Changing a nanobody's contacts on a helix-and-strand surface of a putative zinc-binding protein

The target is a putative zinc-binding protein from bacteria, and the chain used here may be only one domain of it. The site poses a mixed chemical problem. Greasy side chains on a helix invite oily partners, but a positive and a negative charge sit at the helix's far end, and a neighboring strand and loop add another positive charge, an exposed aromatic ring and an acid. A binder must cover the grease without stranding charges or crowding the polar rim. Both the structures and the outcomes below were computed, not measured in a laboratory.

Target sequence: MNVHSKSLPLIYSCSGCSSAAQMANYIAIQLDRRGDAEMSCIAGVGGNVKSLVRIAISGRPIIAIDGCSLQCVRSCLAKHYVTPTKHILGFVE

Starting nanobody sequence: QVQLQESGGGLVQAGGSLRLSCAASGNSSYLLLLGWYRQAPGKEREFVAAITEPGMTEYADSVKGRFTISRDNAKNTVYLQMNSLKPEDTAVYYCASLLGDYWGQGTQVTVSS

This is the structural model for those sequences.
């Protein structure tokens, strides 16, 4: 993988059926496809999949988009002592 | 890299309506998600509404059913239609590009009882 790919921030979106979760996922996909971020799998982080956790703890800047009031993205990252560089809450304080 | 300019604030009686506008320009990726926040004196800034480029929307519970966010992509302008206004809606309203952390200067909305 080249240096440009590793310099991009990671992006994680919440998952679920709510309109807010679909909005978060749309944004993450668009930023990845435009080359502004690299979308990774929050379900893998939450499920302790080694390769996906390794990416999450790599020290890269992280954009986390939570559409769910429970802040599942933030919680999955916190499980591995990761604080997002930017956390977007679409609906709640 | 993003410019945001709000307009449309003012003084209105409870039960009335106002329409806020936000003219946006700059990097198109930062325009994917635009929103409105508000801050009353002595309180933290709180989320009001957000809209994506294709028109997906989300609202704070306190404004749901009363406020409507919309956008005109040809004009790069986002609107907040505020109906059934209450004194507790009194605040400075800010337009924001949440992905880039860009904020307008704010427009004052005052709702008298």
């Amino acid at each position: 993988m080249n240096v440009h790919s590793k310099s991009l921030p990671l992006i994680y979106s919440c998952s679920g059926c709510s309109s807010a979760a679909q909005m978060a996922n749309y944004i993450a996909i668009q930023l990845d496809r435009r080359g502004d971020a690299e979308m990774s799998c929050i379900a893998g982080v939450g499920g302790n999949v080694k390769s996906l956790v390794r990416i999450a703890i790599s020290g890269r800047p992280i954009i986390a988009i939570d559409g769910c009031s429970l802040q599942c993205v933030r919680s999955c990252l916190a499980k591995h002592y990761v604080t997002p560089t930017k956390h977007i809450l679409g609906f709640v304080e | 890299q993003v410019q945001l300019q709000e307009s449309g604030g003012g003084l209105v009686q409870a039960g009335g309506s106002l329409r806020l506008s936000c003219a946006a320009s700059g990097n198109s990726s930062y325009l994917l998600l635009l929103g409105w926040y508000r801050q009353a004196p002595g309180k933290e800034r709180e989320f009001v509404a957000a809209i994506t480029e294709p028109g997906m929307t989300e609202y704070a519970d306190s404004v749901k059913g009363r406020f409507t966010i919309s956008r005109d992509n040809a004009k790069n302008t986002v609107y907040l239609q505020m109906n059934s206004l209450k004194p507790e809606d009194t605040a400075v309203y800010y337009c924001a590009s949440l992905l880039g952390d860009y904020w307008g200067q704010g427009t004052q909305v005052t709702v008298s009882s």

Residues are counted straight along each chain, so the nanobody's numbers do not follow a standard antibody scheme. Its three binding loops are called CDR1, CDR2 and CDR3. In the starting model, CDR1 placed Ser29 in a hydrogen bond with target Asp36, Leu32 against target Gln30, Leu31 and Arg34, and Leu33 on target Ile27. In CDR2, Thr52, Pro54 and Met56 covered target Met23 and Tyr26, Glu53 formed a salt bridge with target Arg34, and Glu58 hydrogen-bonded to target Ser19. Leu99 of CDR3 rested on target Ile27 and Leu31. Each mutant below is compared with the incumbent, the best design at that point.

1. The first mutant carried one CDR2 change, Glu58→Tyr, and was inferior to the incumbent by the score, so the starting design stayed. Glu58 had hydrogen-bonded to target Ser19 and touched target Ala20, Met23 and Phe91. Tyr58 kept Met23 and Phe91 and added target Val92, but lost Ser19 and Ala20. Probably the larger ring could not make up for the lost polar contact.

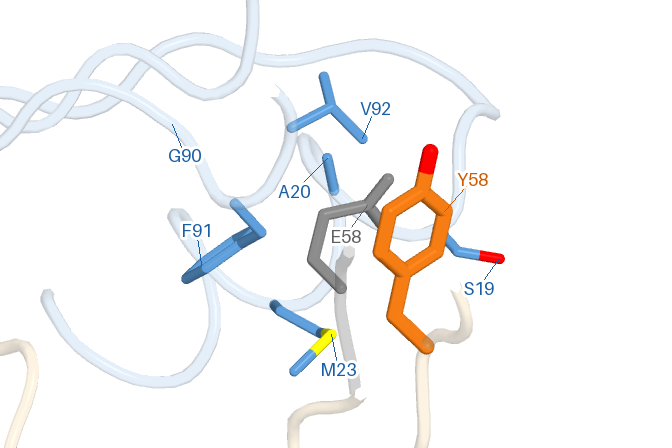
In this close-up of Glu58→Tyr, the old side chain is gray, the new one orange, and target residues Ser19, Ala20, Met23, Gly90, Phe91 and Val92 are blue. Here and below, any dashes link polar atoms that lie close in one sampled model; the discussion ignores those that don't recur across predictions.

2. Three changes came together: Tyr30→Leu in CDR1, and Thr52→Ile and Pro54→Leu in CDR2. This mutant was predicted to improve binding, and it became the incumbent. Residue 30 had no steady target contact before or after. Ile52 kept target Met23 and Tyr26 and also reached Ile27, while Leu54 stayed on Tyr26. Added oily surface over this greasy patch may have helped, but the three changes cannot be separated.

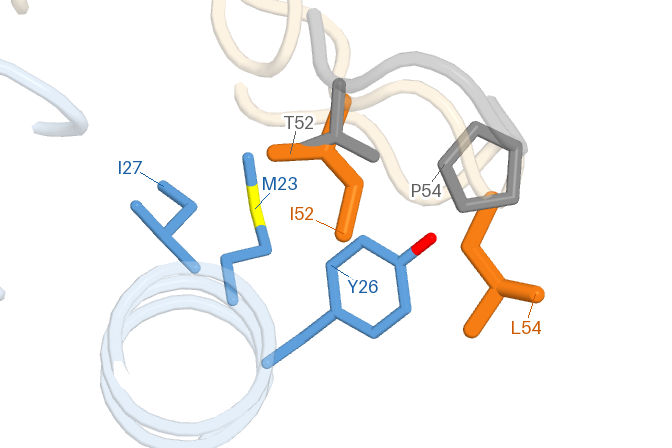
Close-up of Thr52→Ile and Pro54→Leu with target Met23, Tyr26 and Ile27.

3. The next mutant combined Ser29→Pro and Leu32→Phe in CDR1 with Ala50→Leu at the start of CDR2. The modelled interface deteriorated greatly, and the incumbent was kept. Pro29 still touched target Asp36 but lost the hydrogen bond, as expected of a side chain with no polar group. Phe32 held the same three neighbors as Leu32, and Leu50 gained target Phe91. The blame cannot be divided among the three.

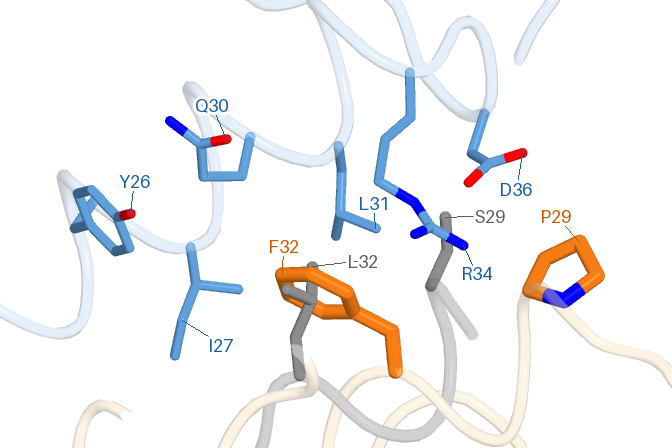
Close-up of Leu32→Phe and Ser29→Pro with target Tyr26, Ile27, Gln30, Leu31, Arg34 and Asp36.

4. Ser29→Glu, Ile52→Trp and Leu99→Glu were tried as a set, and by the model this mutant was far less likely to bind; the incumbent stood. The prediction did not settle on a reliable placement, so there are no new contacts to compare. In the incumbent, Ser29 bonded to target Asp36, and Ile52 and Leu99 both lay on target Ile27. A likely problem is charge: Glu29 would face an acid, and Glu99 an oily side chain.

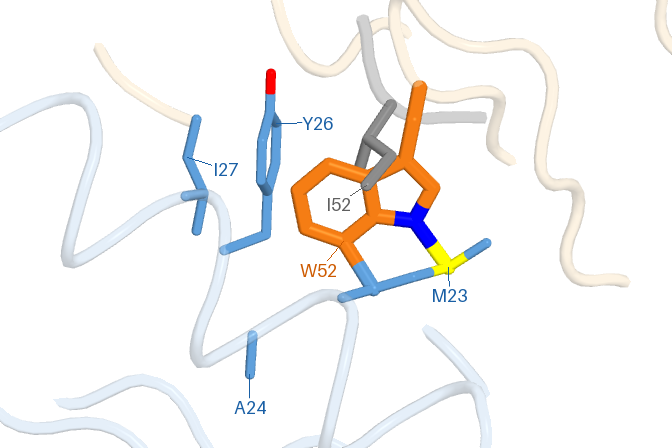
Close-up of Ile52→Trp with target Met23, Ala24, Tyr26 and Ile27.

5. Two CDR3 changes, Leu99→Ile and Asp101→Glu, left predicted binding about level, so the incumbent remained. Ile99 kept target Ile27, added Ile88 and made a backbone hydrogen bond to Lys86, while the backbone of Leu98 gave up its own bond to Lys86. Glu101 lay more fully against Lys86 than Asp101 had. The gains and the loss may simply have offset each other.

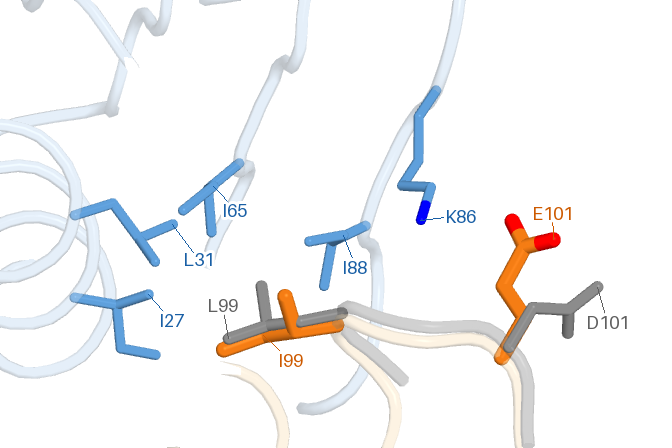
Close-up of Leu99→Ile and Asp101→Glu with target Ile27, Leu31, Ile65, Lys86 and Ile88.

6. A single CDR1 change, Ser28→Asp, was essentially tied with the incumbent by the score, and the incumbent was retained. Both side chains only grazed target Arg34. An acid near a positive charge might have been expected to help, but the contact was probably too slight to matter.

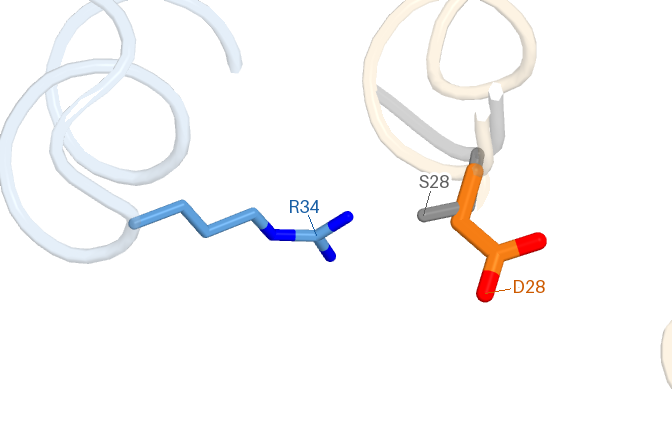
Close-up of Ser28→Asp with target Arg34.

7. This mutant joined Leu32→Ile in CDR1, Ala50→Tyr in CDR2 and Leu98→Asp in CDR3. Its predicted binding was much weaker, and the incumbent was unchanged. The model offered no dependable arrangement of the new side chains. Leu32 had lain along target Gln30, Leu31 and Arg34, Ala50 had only brushed Met23, and the backbone of Leu98 had bonded to Lys86. Leu→Ile is a mild swap, so the larger changes at 50 and 98 are the likelier suspects, though neither was tested alone here.

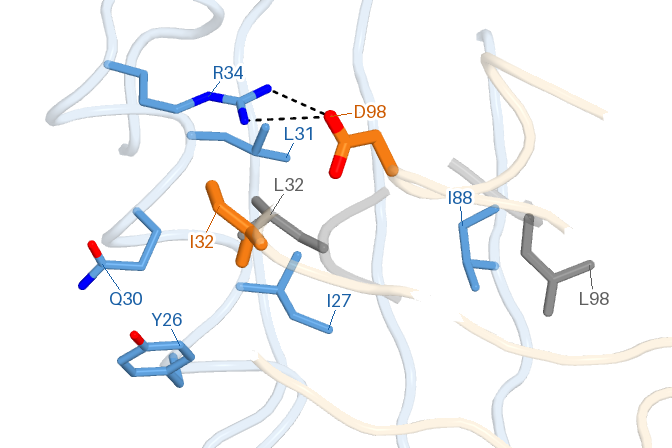
Close-up of Leu32→Ile and Leu98→Asp with target Tyr26, Ile27, Gln30, Leu31, Arg34 and Ile88.

8. Ser28→Ala, Leu32→Gly and Glu58→Gly together were predicted to impair binding severely, and the incumbent held. No trustworthy pose came back. Before the changes, Leu32 covered part of the helix, and Glu58 bonded to target Ser19 and touched Ala20, Met23 and Phe91. Glycine has no side chain with which to replace either set of contacts, which probably contributed.

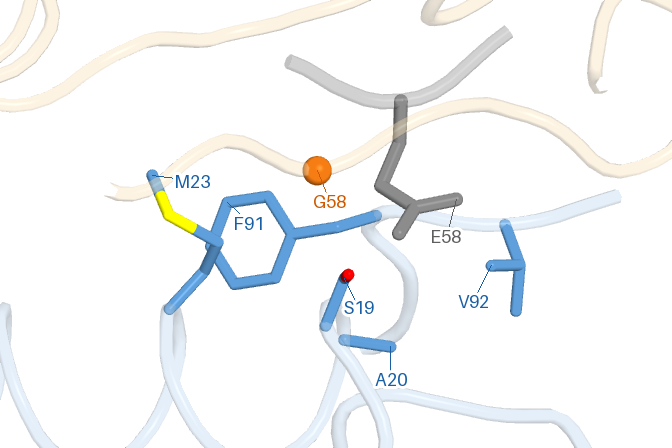
Close-up of Glu58→Gly with target Ser19, Ala20, Met23, Phe91 and Val92.

9. With Ser29→Trp and Leu32→Glu, both in CDR1, the mutant was far inferior by the score, and the incumbent stayed in place. Again the model could not position the interface with any certainty. The incumbent's Ser29 was hydrogen-bonded to target Asp36, and Leu32 lay on Gln30, Leu31 and Arg34. Trp is much bulkier than Ser and may have crowded this edge, but the pair cannot be pulled apart.

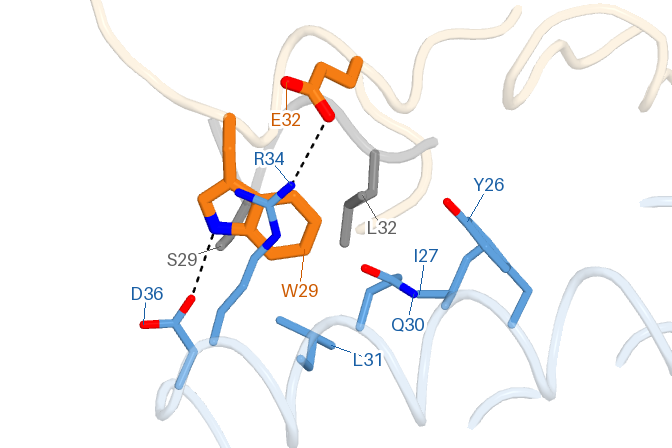
Close-up of Ser29→Trp and Leu32→Glu with target Tyr26, Ile27, Gln30, Leu31, Arg34 and Asp36.

10. Met56→Thr in CDR2 and Leu98→Asn in CDR3 gave a mutant less likely to bind, by the model, so the incumbent was kept. Met56 had spanned target Ser19, Gln22 and Met23; Thr56 reached only Met23, as its shorter side chain would suggest. Asn98 kept the backbone hydrogen bond to Lys86. The lost contacts point toward position 56, but do not prove it.

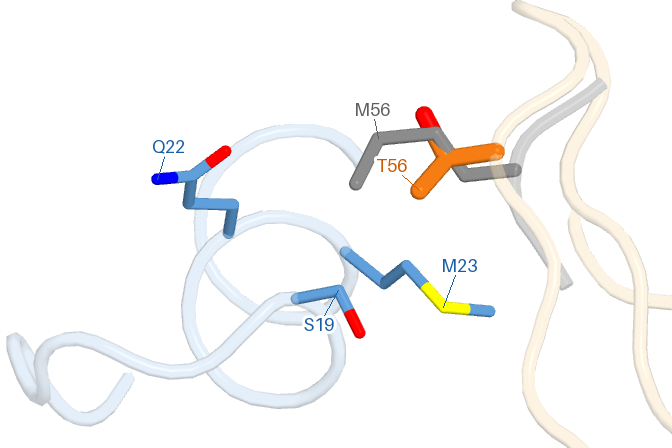
Close-up of Met56→Thr with target Ser19, Gln22 and Met23.

11. Leu98→Val, tested alone, produced no real difference in predicted binding, and the incumbent carried on. The backbone hydrogen bond from Leu98 to target Lys86 disappeared, leaving Val98 with only marginal contact to Lys86 and Ile88. Val is a slightly smaller oily residue, so the swap was probably too mild to shift the result.

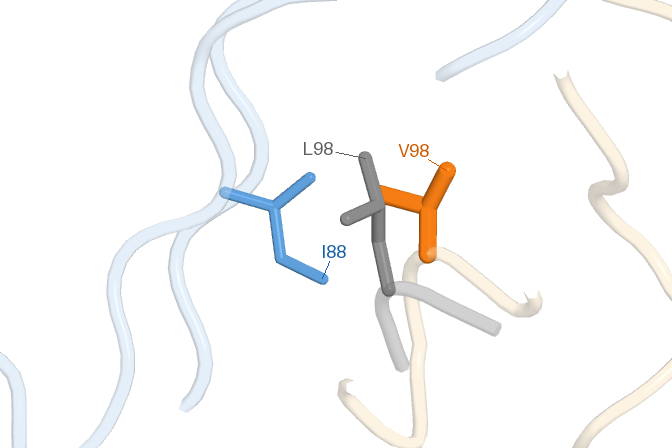
Close-up of Leu98→Val with target Ile88.

12. Another lone CDR1 change, Ser29→Lys, made the modelled interface deteriorate, and the incumbent was not replaced. On paper the new contacts looked good: Lys29 formed a salt bridge with target Asp36 and touched Leu31. Elsewhere, however, Leu32 lost target Arg34, and the backbone of Leu98 lost its bond to Lys86. Perhaps the longer side chain disturbed its surroundings more than the salt bridge repaid.

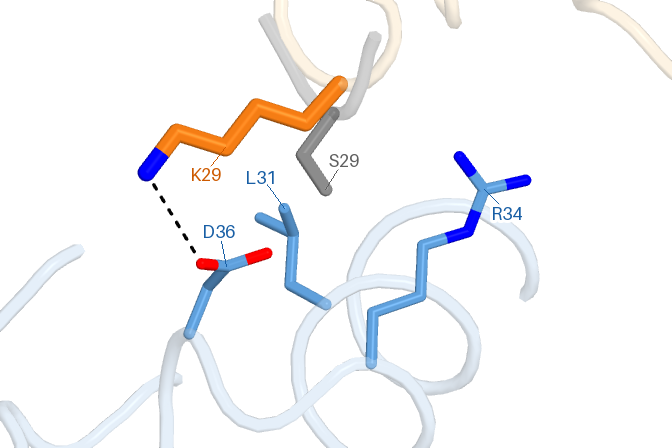
Close-up of Ser29→Lys with target Leu31, Arg34 and Asp36.

13. Gly100→Pro, in CDR3, was predicted to impair binding, leaving the incumbent as it was. Residue 100 had no steady target contact in either form. Next to it, Asp101 gained a salt bridge with target Lys86, but Leu99 lost Ile27. Proline is far more rigid than glycine, so the change probably acted through the shape of the loop.

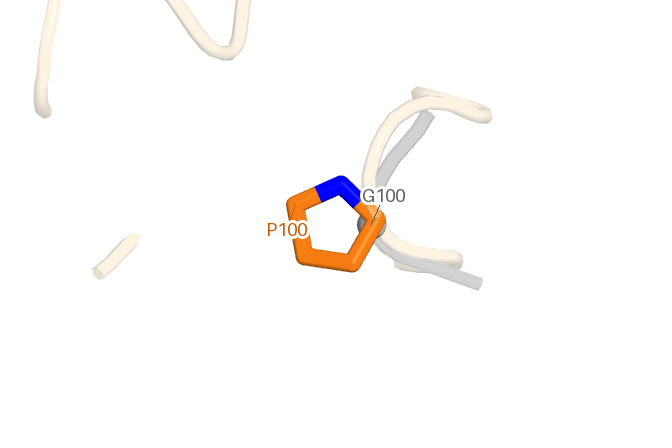
Close-up of Gly100→Pro, with no target residue close enough to be drawn.

14. Ser29→Val and Leu32→His in CDR1 were joined by Gly100→Glu in CDR3. By the score this mutant was greatly inferior, and the incumbent survived. The model found no believable pose. Val29 cannot make the side-chain hydrogen bond that Ser29 made to target Asp36, which may be part of the cause; the shares of His32 and Glu100 remain unknown.

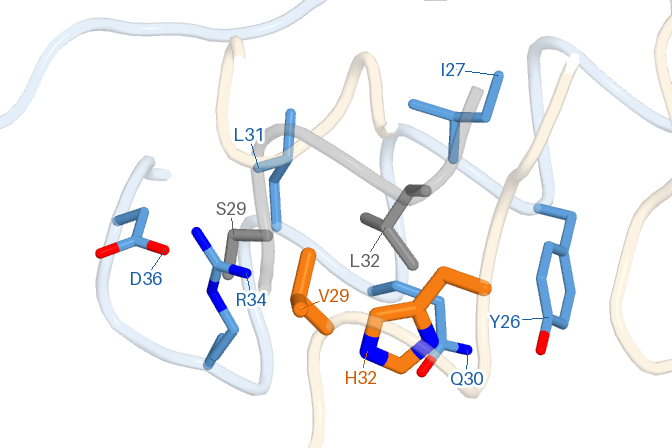
Close-up of Leu32→His and Ser29→Val with target Tyr26, Ile27, Gln30, Leu31, Arg34 and Asp36.

15. Leu33→Ile, Leu54→Ile and Glu58→His, taken together, left the prediction almost unmoved, and the incumbent continued. Ile33 kept target Ile27 and Phe91 and added Met23, while Ile54 stayed on Tyr26. His58 preserved the hydrogen bond to Ser19 and the contacts with Ala20 and Met23, but lost Phe91. Two of the swaps exchange one oily side chain for another of equal size, which fits the small effect.

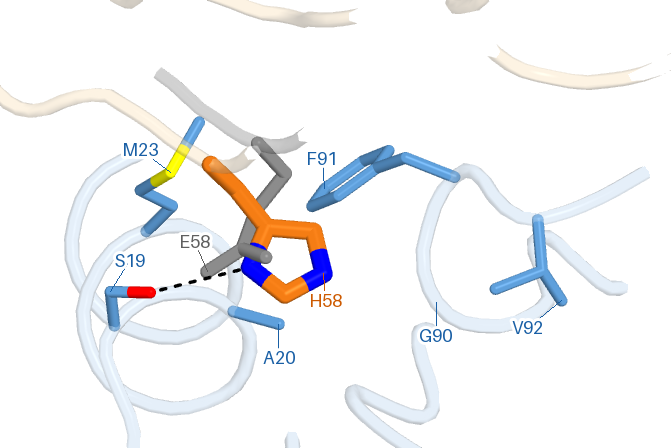
Close-up of Glu58→His with target Ser19, Ala20, Met23, Gly90, Phe91 and Val92.

16. Pairing Ser29→Trp with Glu58→Asp gave much weaker predicted binding, so the incumbent stayed. Trp29 touched target Leu31 and Asp36 but lost the hydrogen bond to Asp36. Asp58 kept Met23 and Phe91 and lost Ser19 and Ala20, perhaps because its side chain is shorter than that of Glu. Both ends of the interface had thus lost a polar contact, and neither can be singled out.

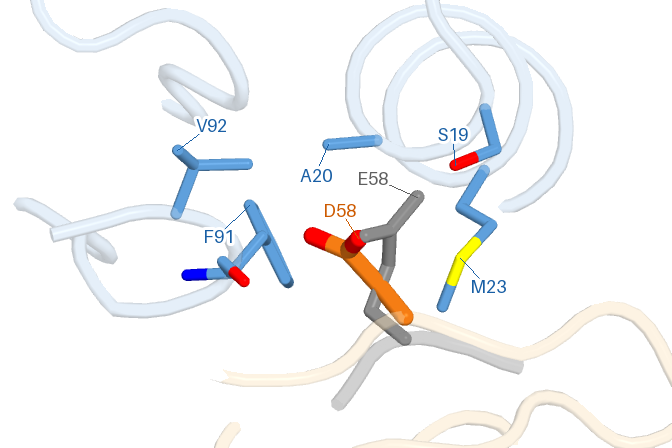
Close-up of Glu58→Asp with target Ser19, Ala20, Met23, Phe91 and Val92.

17. Leu32→Thr in CDR1 and Leu54→Thr in CDR2 formed a mutant that was superior by the score, and it became the new incumbent. Thr32 touched target Ile27, Gln30, Leu31 and Arg34 only lightly, and Thr54 remained on Tyr26. Meanwhile the backbone of Ser28 bonded to Arg34, and Ser29 settled more closely on Leu31 and Asp36. Smaller, more polar side chains may suit this partly charged edge, though the two changes were never separated.

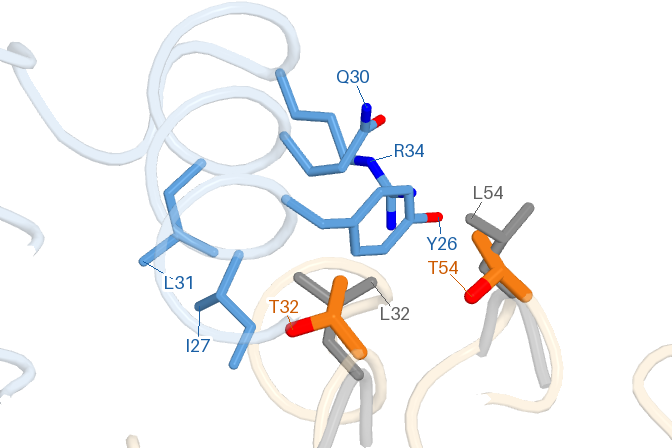
Close-up of Leu32→Thr and Leu54→Thr with target Tyr26, Ile27, Gln30, Leu31 and Arg34.

18. Asn27→Gly, Ser29→Asn and Ile52→Tyr made a mutant far less likely to bind, by the model; the incumbent was retained. Its pose was too uncertain to read contacts from. Asn27 had barely met target Asp36, whereas Ser29 was hydrogen-bonded to it, and Ile52 covered Met23, Tyr26 and Ile27. Tyr is larger and more polar than Ile, so it may have fitted that oily patch poorly.

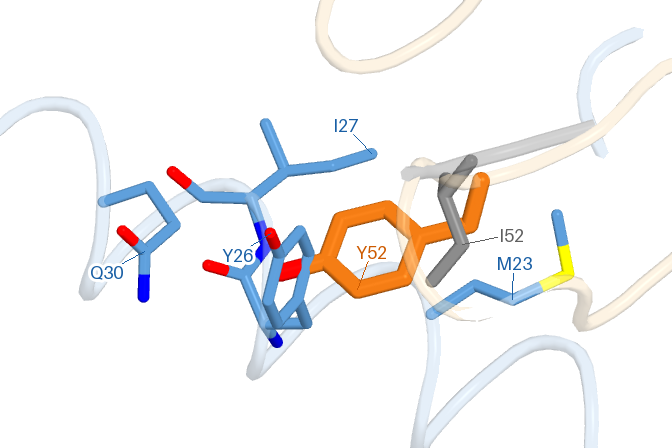
Close-up of Ile52→Tyr, laid onto the earlier design's pose, with target Met23, Tyr26, Ile27 and Gln30.

19. The single CDR2 change Glu58→Asn strengthened predicted binding, and this mutant took over as the incumbent. Asn58 gave up the contacts with target Ser19, Ala20, Met23 and the Phe91 side chain, and its side chain instead hydrogen-bonded to the backbone of Phe91. Nearby, Tyr37 bonded to the backbone of Gly90, and the backbone of Asp61 bonded to Glu93. Ser29 lost some packing but kept its bond to Asp36. A compact, uncharged polar side chain probably suits this spot better than a charged or bulky one.

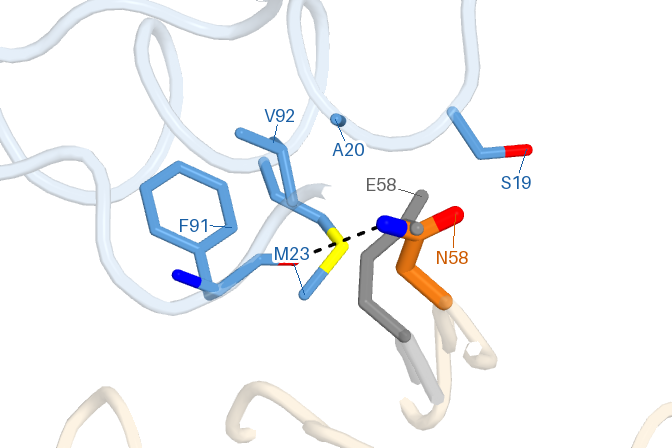
Close-up of Glu58→Asn with target Ser19, Ala20, Met23, Phe91 and Val92.

The mutant with Asn58 is the overall best. It differs from the start by Tyr30→Leu, Leu32→Thr, Thr52→Ile, Pro54→Thr and Glu58→Asn, and is predicted to bind far better than the start, with moderate confidence in its modelled interface.

Final nanobody sequence: QVQLQESGGGLVQAGGSLRLSCAASGNSSLLTLLGWYRQAPGKEREFVAAIIETGMTNYADSVKGRFTISRDNAKNTVYLQMNSLKPEDTAVYYCASLLGDYWGQGTQVTVSS

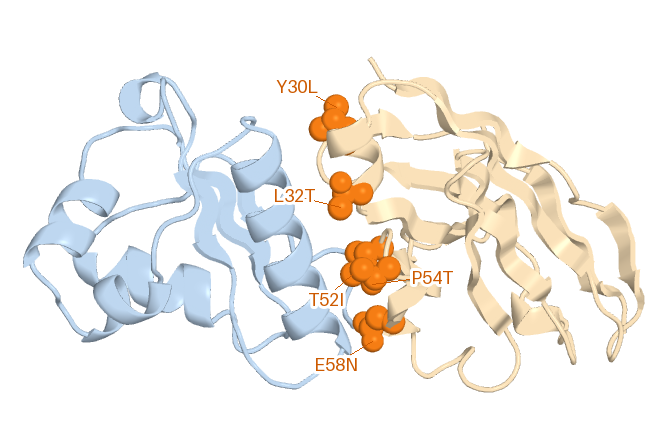
The whole final complex, with the target pale blue, the binder pale orange, and the side chains that differ from the start shown as orange spheres.

What this target wants from a binder, as far as the predictions go, is an oily center with small polar groups around it. At the center, they favor an aliphatic residue at binder position 52, where Ile covers target Met23, Tyr26 and Ile27; Trp and Tyr there appeared only in mutants that fared much worse, always with other changes. Leu or Ile serves at 33 and 99, both against target Ile27. Met56 looks worth keeping for its reach across Ser19, Gln22 and Met23, though its one replacement was not tested alone.

At the rim, Ser29 is the safest choice beside target Asp36. Every replacement did worse, and Lys did so alone, despite its salt bridge. Thr at 32 and 54 is favored as a pair; position 54 also accepted Leu and Ile. At 58, the single changes speak most clearly: Asn helped and Tyr hurt. Glu53, which forms a salt bridge with target Arg34, was never varied, so its value is only inferred.

The predictions advise against proline at 100, where glycine's flexibility seems useful, and give reason for caution about acids facing Asp36 or the oily helix. They also warn that one attractive new contact can cost more than it brings if its neighbors shift.